How does a binder hold a protein surface where greasy aromatic rings sit among charges of both signs? The rings call for close, water-excluding contact, while each charge calls for an opposite partner. The target here is a lipoate–protein ligase from Thermoprotei, possibly one domain of it, and the binder is a nanobody. Both the structures and the outcomes below are computed, not measured, so experiments may disagree with them.

Target sequence: MVEVEVTCRETFRSSKGKTVTVTAVIREGRVVEARLTGDFFVSDDSLFERLEATLSGRDCEGLKSLRLPRVLIGADEGEVVRALLRCLNC

Starting nanobody sequence: QVQLVESGGGLVQAGGSLRLSCAASGRPLSTYNMGWFRQAPGKERDIVAAIFGGDGDAYYADSVKGRFTISRDNAKNTVYLQMNSLKPEDTAVYYCNAESAYYDRGSKGRSWGQGTQVTVSS

Structure prediction before any mutation:
Amino acid sequence: MVEVEVTCRETFRSSKGKTVTVTAVIREGRVVEARLTGDFFVSDDSLFERLEATLSGRDCEGLKSLRLPRVLIGADEGEVVRALLRCLNC
Amino acid sequence: QVQLVESGGGLVQAGGSLRLSCAASGRPLSTYNMGWFRQAPGKERDIVAAIFGGDGDAYYADSVKGRFTISRDNAKNTVYLQMNSLKPEDTAVYYCNAESAYYDRGSKGRSWGQGTQVTVSS
Repeated sequence: MVEVEVTCRETFRSSKGKTVTVTAVIREGRVVEARLTGDFFVSDDSLFERLEATLSGRDCEGLKSLRLPRVLIGADEGEVVRALLRCLNC
Repeated sequence: QVQLVESGGGLVQAGGSLRLSCAASGRPLSTYNMGWFRQAPGKERDIVAAIFGGDGDAYYADSVKGRFTISRDNAKNTVYLQMNSLKPEDTAVYYCNAESAYYDRGSKGRSWGQGTQVTVSS
């Protein structure tokens, strides 16, 4: 049986006026994978990889409780979480 | 693939100025977010400044605000770092970096130059 995965793309304008896209694969109310693209810069490669990895496997409550390291320049990590919450309809 | 070559480093007295250049080939710089990082002996590589590919906005680390200016010349496919009021604490190897918004972030999605040494004597 093939499990249903849905791809969600949320494009938003950050508080600093940058265009950012969150692309998430969603399965059974959980983020399977999330990737960030757009007009932002990364201050630390390892922390950014951990940021993307930390988003995996999370449901709505898991996302709401996250504390994320500051690694994005031009966007805020909270804005990314809010985009994912929209992907999950919560 | 973008290839980056830094130049303009050297030895300078405290209070002096240097201008670093990062010449790119292979791809237009206008399609990348560009940054300058530095690494002092025994320290991690830290961001210094960045310039965004879309609108040309700049970011500066607190330690260099007001003293350093990042700029871009798309016709020459080159990014610059103007460093004024240099301090001994600015001594480091300076690296240019290109980061594509479309590709994977992190170490796999970045292109780095070889670095250029800046030494600020007291």

Residues are numbered sequentially along each chain. On the target, Phe40, Phe41 and Val42 form the greasy centre. Around them lie basic Lys18 and Arg35 and acidic Glu33, Asp44, Asp45 and Glu52. In the starting model, the nanobody's Asn33, Phe37, Ile47, Ala50 and Phe52 cluster around Phe41, while its third loop, CDR3, runs along target residues 35 to 45. The starting nanobody is the first template, and each mutant is compared with the template of the moment.

Problem: What happens when two CDR3 positions change together, Ser107→Asp/Arg110→Tyr?

Solution: The predicted effect is negative, and the template stays. In the template, Arg110 forms a salt bridge with target Asp45 and its side chain hydrogen-bonds to the backbone of Val42; Ser107 only skims Asp45 and Glu49. The mutant has no reliable modelled placement, so its contacts can't be read. One plausible reason is that Tyr carries no positive charge to pair with Asp45.

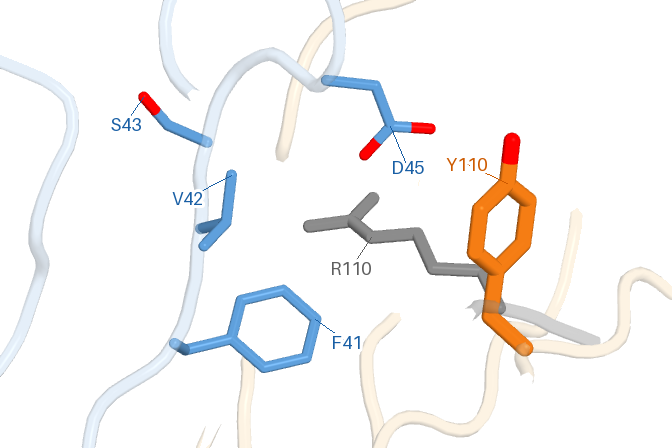
Arg110→Tyr, with the old side chain in gray, the new one in orange and target residues Phe41, Val42, Ser43 and Asp45 in blue; the mutant is laid onto the earlier design's pose. Dashes in these pictures mark polar contacts in a single prediction; the discussion ignores those that don't recur across predictions.

Problem: How does the template respond to Thr31→Glu in CDR1 with Ala50→Ile in CDR2?

Solution: The predicted effect is strongly positive, and this mutant becomes the template. Ala50 rests on target Phe41; the larger Ile50 touches both Phe41 and Ile73. Residue 31 has no steady contact before or after. The whole pose shifts: the binder's Tyr102 gains a hydrogen bond to Thr37 and Tyr103 a backbone-to-backbone one with Gly38, while Asn33 loses its bond to the Phe40 backbone. The contacts don't show how much either mutation contributes.

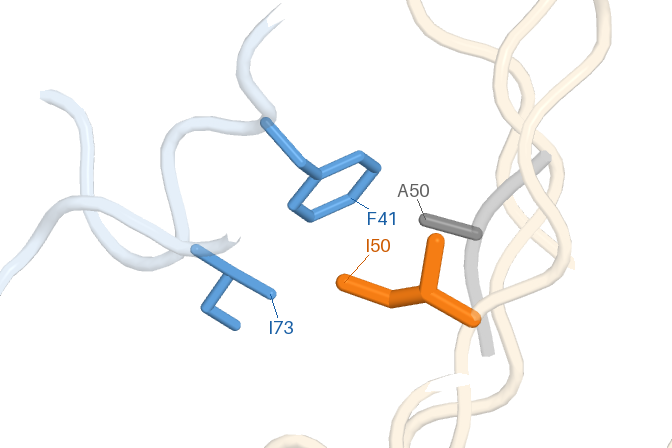
Ala50→Ile beside target residues Phe41 and Ile73.

Problem: In CDR3, what do Glu99→Gln/Gly106→Asp do?

Solution: Here the predicted effect is positive, and both mutations enter the template. Glu99 contacts Phe41 and Val42 and hydrogen-bonds to the Val42 backbone, but its negative charge lies near target Asp45. Gln99 keeps the hydrogen bond and the Phe41 contact without that charge. Gly106 touches nothing steadily, whereas Asp106 forms a salt bridge with Arg35. Better-matched charges probably help, though the two mutations are not separated.

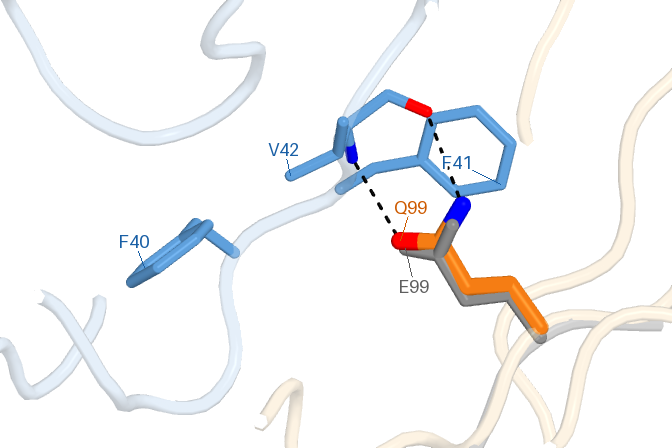
Glu99→Gln with target residues Phe40, Phe41 and Val42.

Problem: What follows from Asn33→Tyr in CDR1 with Ala101→Gln/Asp104→Leu in CDR3?

Solution: A strongly negative effect is predicted, so the template is kept. There, Asn33 lies against Phe41 and its side chain hydrogen-bonds to the Phe40 backbone, Ala101 grazes Gly38 and Asp39, and Asp104 forms a salt bridge with Arg35. The model finds no dependable placement for the mutant. Leu104 cannot pair with Arg35, which may be part of the cause.

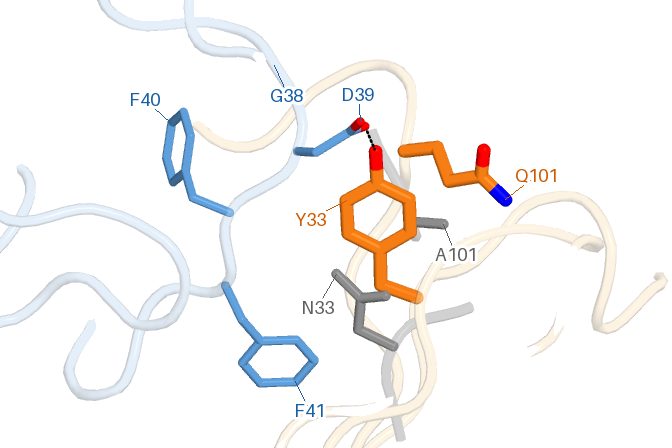
Asn33→Tyr and Ala101→Gln near target residues Gly38, Asp39, Phe40 and Phe41.

Problem: Can basic side chains stand in for two tyrosines, as Tyr59→Lys in CDR2 and Tyr103→Arg in CDR3?

Solution: The predicted effect is strongly negative; the template does not change. Tyr59 sits against Ile73, which Lys59 hardly meets. Tyr103 contacts Phe40, Val42 and Phe48, hydrogen-bonds to Asp45 and shares a backbone hydrogen bond with Gly38. Arg103 keeps only Phe40 and Val42. Phe52 also leaves Phe41, although Asn33 gains a hydrogen bond to Asp39. The loss of an aromatic ring at 103 is a likely factor.

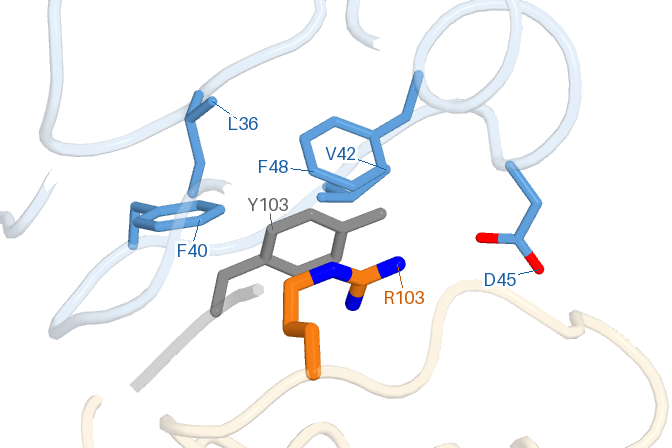
Tyr103→Arg with target residues Leu36, Phe40, Val42, Asp45 and Phe48; the old binder is laid onto the new pose.

Problem: What if CDR3 carries Gln99→Ile/Tyr103→Ser?

Solution: For this mutant the predicted effect is strongly negative, and the template remains. Its Gln99 hydrogen-bonds to the Val42 backbone, and its Tyr103 spans Phe40, Val42 and Phe48. No trustworthy pose emerges for the mutant, so the new contacts are unknown. Ser is probably too small to cover what Tyr103 covers.

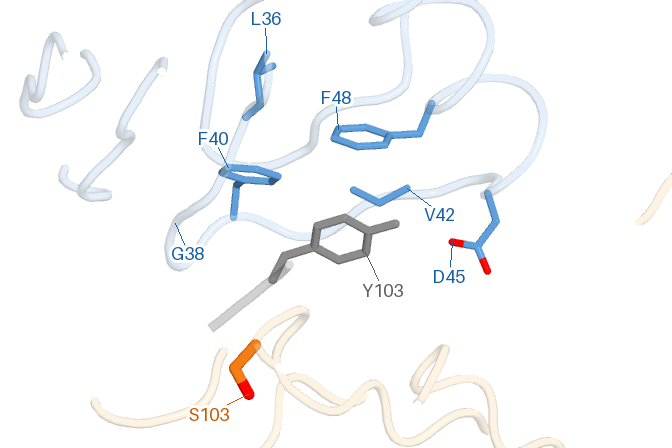
Tyr103→Ser with target residues Leu36, Gly38, Phe40, Val42, Asp45 and Phe48; the mutant is laid onto the earlier design's pose.

Problem: What is the result of Ala101→Glu/Arg110→Tyr, again both in CDR3?

Solution: The template survives, as the predicted effect is negative. Residue 101 only skims Gly38 and Asp39 in either form. Arg110 gives up its salt bridge with Asp45 and its hydrogen bond to the Val42 backbone; Tyr110 still lies against Asp45 and hydrogen-bonds to it. Tyr103 loses its own bond to Asp45, while Arg105 gains contact with Phe48. An uncharged partner for Asp45 may be a weaker one.

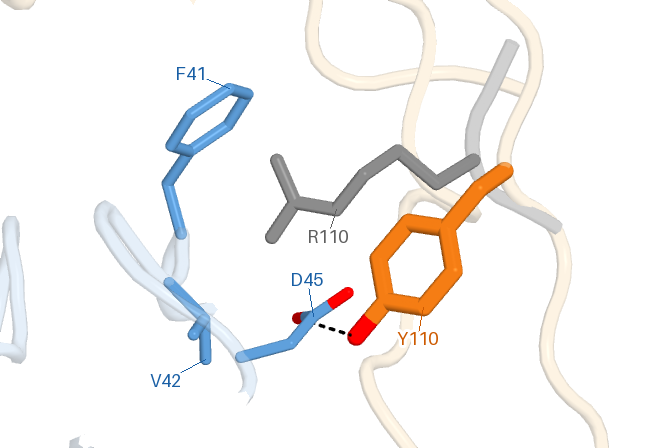
Arg110→Tyr with target residues Phe41, Val42 and Asp45.

Problem: How does CDR2 tolerate Ile50→Arg/Phe52→Tyr?

Solution: The predicted effect is strongly negative, leaving the template as it was. In it, Ile50 covers Phe41, and Phe52 touches Lys18, Phe40, Phe41 and Ile73. The mutant's placement is too uncertain to interpret. A charged Arg probably suits the greasy surface of Phe41 poorly.

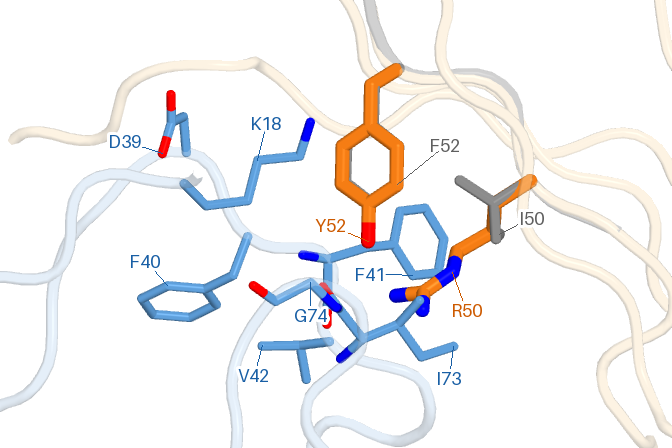
Ile50→Arg and Phe52→Tyr around target residues Lys18, Asp39, Phe40, Phe41, Val42, Ile73 and Gly74; the mutant is laid onto the earlier design's pose.

Problem: What does CDR2 gain or lose with Phe52→Tyr/Tyr59→Leu?

Solution: The predicted effect is negative, and neither mutation is kept. Tyr52 stays against Lys18 and Phe41 and its side chain adds a hydrogen bond to the Ile73 backbone, but it leaves Phe40. Leu59 has only slight contact with Ile73 and Gly74, where Tyr59 sat firmly on Ile73. Ile47 also loses Phe41. The lost greasy contact may outweigh the added hydrogen bond.

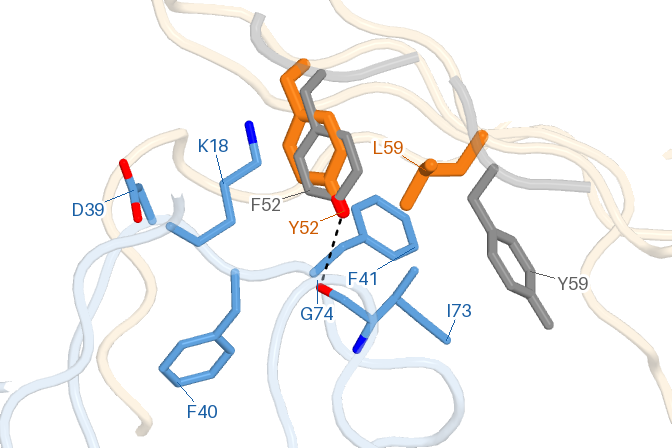
Phe52→Tyr and Tyr59→Leu with target residues Lys18, Asp39, Phe40, Phe41, Ile73 and Gly74.

Problem: What comes of one mutation in each loop, Asn33→Thr/Tyr59→Glu/Tyr103→Ser?

Solution: Strongly negative is the predicted effect, so the template holds. Thr33 keeps Phe41 but not the hydrogen bond to the Phe40 backbone. Glu59 trades contact with Ile73 for a salt bridge with Lys16. Ser103 is left with a faint contact to Thr37, and Tyr102 loses Thr37 altogether. Phe52 swaps Phe41 for Asp39 and Gly74. The new salt bridge evidently does not make up for these losses, of which the Tyr103 ring is probably an important one.

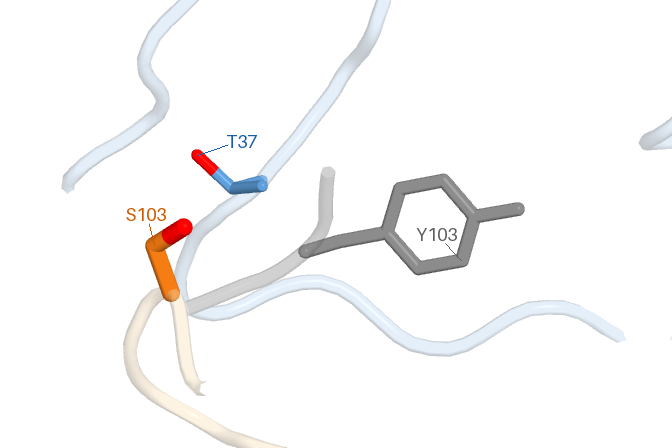
Tyr103→Ser with target residue Thr37; the old binder is laid onto the new pose.

Problem: Do greasy side chains serve in all three loops, as Asn33→Ile/Ile50→Met/Tyr103→Val?

Solution: The predicted effect is strongly negative, and the template is retained. Ile33 touches Asp39 and Phe41 but lacks Asn33's hydrogen bond, while Met50 reaches both Phe41 and Ile73. Val103 drops the contacts with Phe40, Val42 and Phe48 and merely approaches Thr37. Phe52 leaves Phe41, and Tyr102 leaves Thr37. Val is greasy but smaller than Tyr and has no ring, which may explain part of the loss.

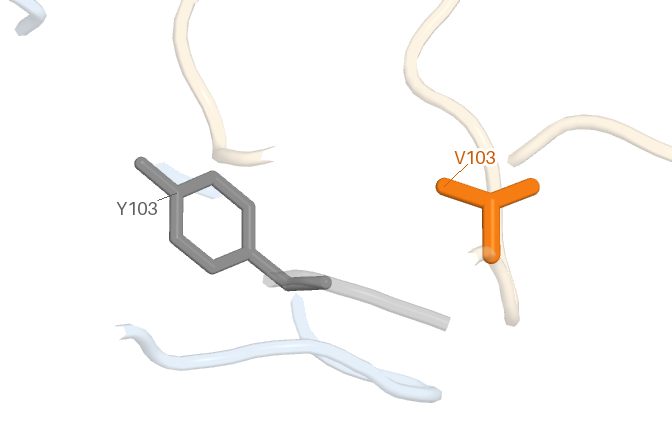
Tyr103→Val, with the old binder laid onto the new pose and no target residue close enough to be drawn.

Problem: What changes with Ile50→Ala in CDR2 and Tyr102→Arg/Arg110→Lys in CDR3?

Solution: The predicted effect is positive, and this mutant is the new template. Ala50, the original residue, still touches Phe41. Arg102 gives up Tyr102's contacts with Thr37 and only grazes Gly38. Lys110 keeps the salt bridge with Asp45 but not the hydrogen bond to the Val42 backbone. Asn33 now hydrogen-bonds to Asp39, and Phe37 and Ile47 reach Ser43, while Phe52 loses Phe41 and Tyr103 loses its bond to Asp45. Gains and losses are mixed, so the contacts don't fully explain the improvement.

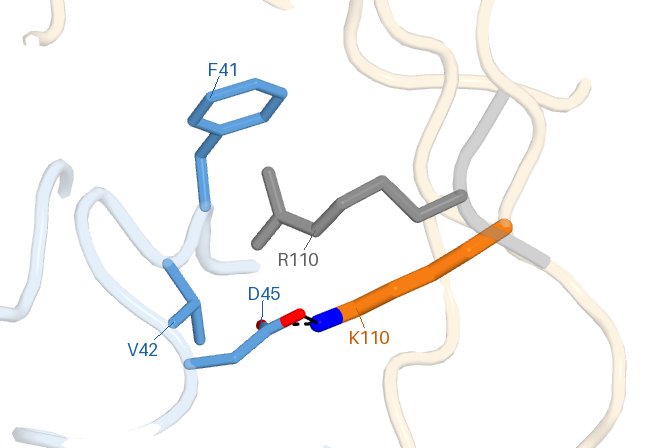
Arg110→Lys with target residues Phe41, Val42 and Asp45.

Problem: What do two small changes near Phe41 do, Met34→Ile in CDR1 and Ala50→Gly in CDR2?

Solution: The template stands, because the predicted effect is negative. Met34 has only a marginal contact with Phe41, and Ile34 has none that lasts. Gly50 nearly loses Phe41. Asn33 exchanges Asp39 for the Phe40 backbone, and Asp57 gains a salt bridge with Lys18, but Ile47 loses Ile73 and Phe52 loses Asp39. Gly has no side chain to cover Phe41, a likely contributor.

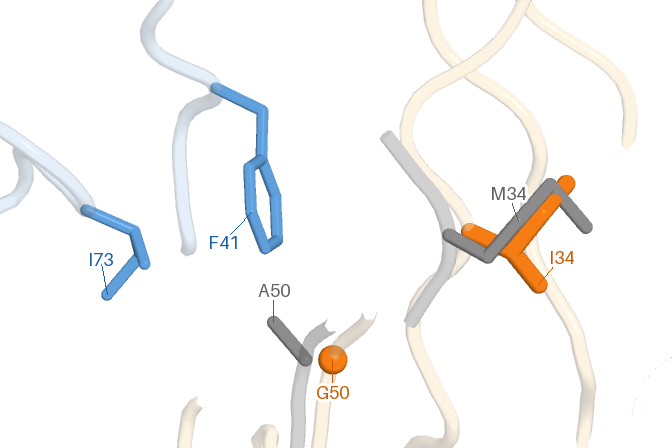
Met34→Ile and Ala50→Gly with target residues Phe41 and Ile73.

Problem: How do Gly35→Ser in CDR1 and Arg102→His/Arg105→Asp in CDR3 fare?

Solution: The predicted effect is strongly negative, with no change of template. Ser35 settles on Phe41, and His102 gains contact with Gly38 and a hydrogen bond to Asp39. Against that, Arg105 forms salt bridges with Glu33 and Glu52, and Asp105 has neither. Asp104 also loses its salt bridge with Arg35. Placing a negative charge where two target acids await a positive one is a probable cause.

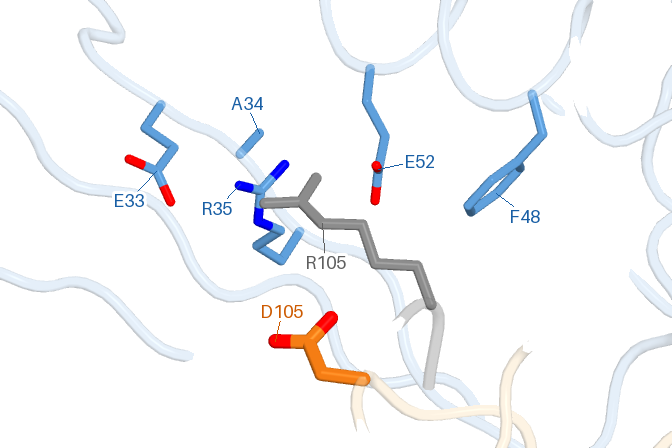
Arg105→Asp with target residues Glu33, Ala34, Arg35, Phe48 and Glu52.

Problem: What is the consequence of Gly35→Gln in CDR1 with Arg102→Leu in CDR3?

Solution: Once more the template is kept, the predicted effect being strongly negative. Both new side chains gain contact, Gln35 with Phe41 and Leu102 with Gly38. Yet Asn33 loses its hydrogen bond to Asp39, and Phe37 loses Phe41 and Ser43. The much bulkier Gln35 may crowd its neighbours.

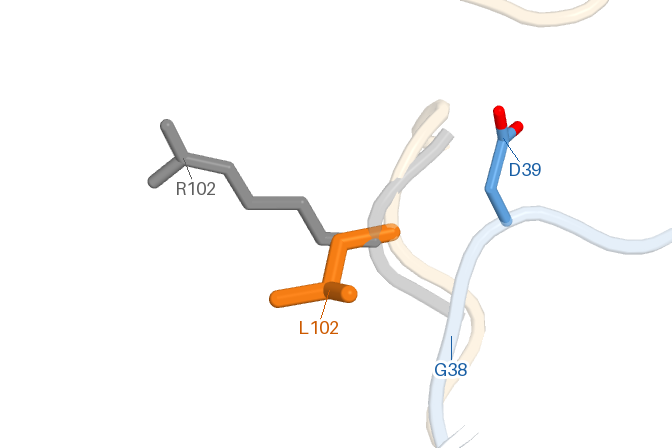
Arg102→Leu with target residues Gly38 and Asp39.

Problem: What does CDR3 do with Ala101→Gly/Tyr103→Leu?

Solution: The predicted effect is negative, and the template is unchanged. Gly101 gains a backbone-to-backbone hydrogen bond with Asp39, and Asp57 a salt bridge with Lys18. Leu103, however, loses Phe40, Val42, Phe48 and the backbone bond with Gly38, and Arg105 loses its salt bridge with Glu33. Leu is greasy but not aromatic, which may be why it cannot replace Tyr103.

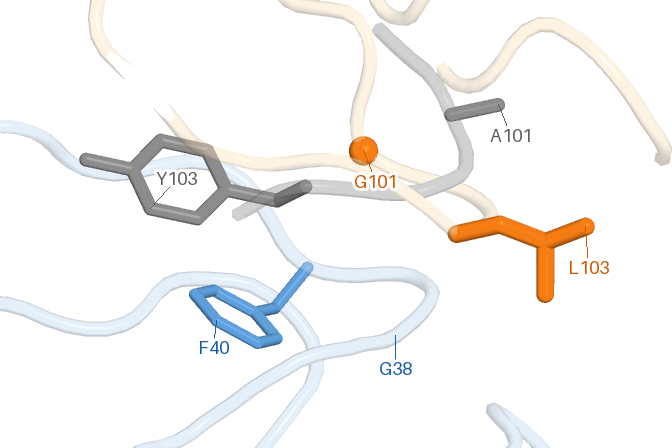
Ala101→Gly and Tyr103→Leu with target residues Gly38 and Phe40; the old binder is laid onto the new pose.

Problem: What results from Ala50→Trp in CDR2 and Tyr103→Lys/Arg105→Tyr in CDR3?

Solution: The predicted effect is strongly negative, and the template stays in place. It has Ala50 on Phe41, Tyr103 across Phe40, Val42 and Phe48, and Arg105 paired with Glu33 and Glu52. The mutant cannot be placed with any certainty. Tyr105 has no positive charge for the two acids, which is one possible reason.

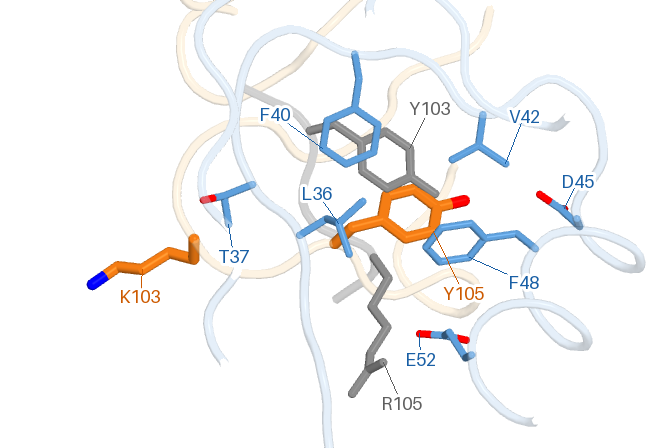
Tyr103→Lys and Arg105→Tyr with target residues Leu36, Thr37, Phe40, Val42, Asp45, Phe48 and Glu52.

The last template is therefore the final design. It differs from the starting nanobody by Thr31→Glu, Glu99→Gln, Tyr102→Arg, Gly106→Asp and Arg110→Lys, and its predicted improvement over the start is large.

Final nanobody sequence: QVQLVESGGGLVQAGGSLRLSCAASGRPLSEYNMGWFRQAPGKERDIVAAIFGGDGDAYYADSVKGRFTISRDNAKNTVYLQMNSLKPEDTAVYYCNAQSARYDRDSKGKSWGQGTQVTVSS

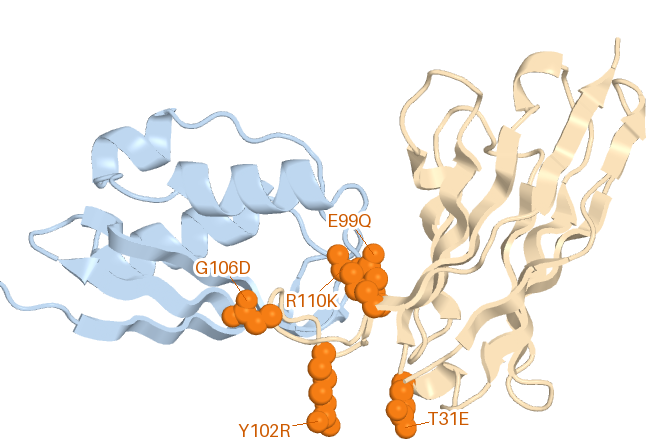
The whole final complex, with the target in pale blue, the binder in pale orange and the side chains that differ from the start as orange spheres.

What does this target want from a binder? The predictions favor an aromatic centre with matched charges around it. Tyr103 is the clearest case: Arg, Ser, Val, Leu and Lys all appear there only in mutants predicted to be worse, though always beside other mutations. Phe52 and Tyr59 supply further aromatic contact near Ile73, and their replacements also fail, again only in combination. Position 50 faces Phe41 and favors a modest greasy side chain: Ala and Ile both occur in improved designs, while Gly, Met, Arg and Trp occur only in worse ones. Asn33 favors staying polar, and Gly35 favors staying small.

Charge needs equal care. The predictions favor a basic residue at 110 facing Asp45, Arg105 facing Glu33 and Glu52, and acids at 104 and 106 facing Arg35. At 99, neutral Gln keeps the hydrogen bond to Val42 without bringing a negative charge near Asp45. What to avoid is losing the ring at 103, reversing the charge at 105, or trusting one new salt bridge or hydrogen bond to repay lost contact with the greasy centre. The gains at 31 and 102 remain unexplained by contacts, and since every mutant combines mutations, no single one has a proven share.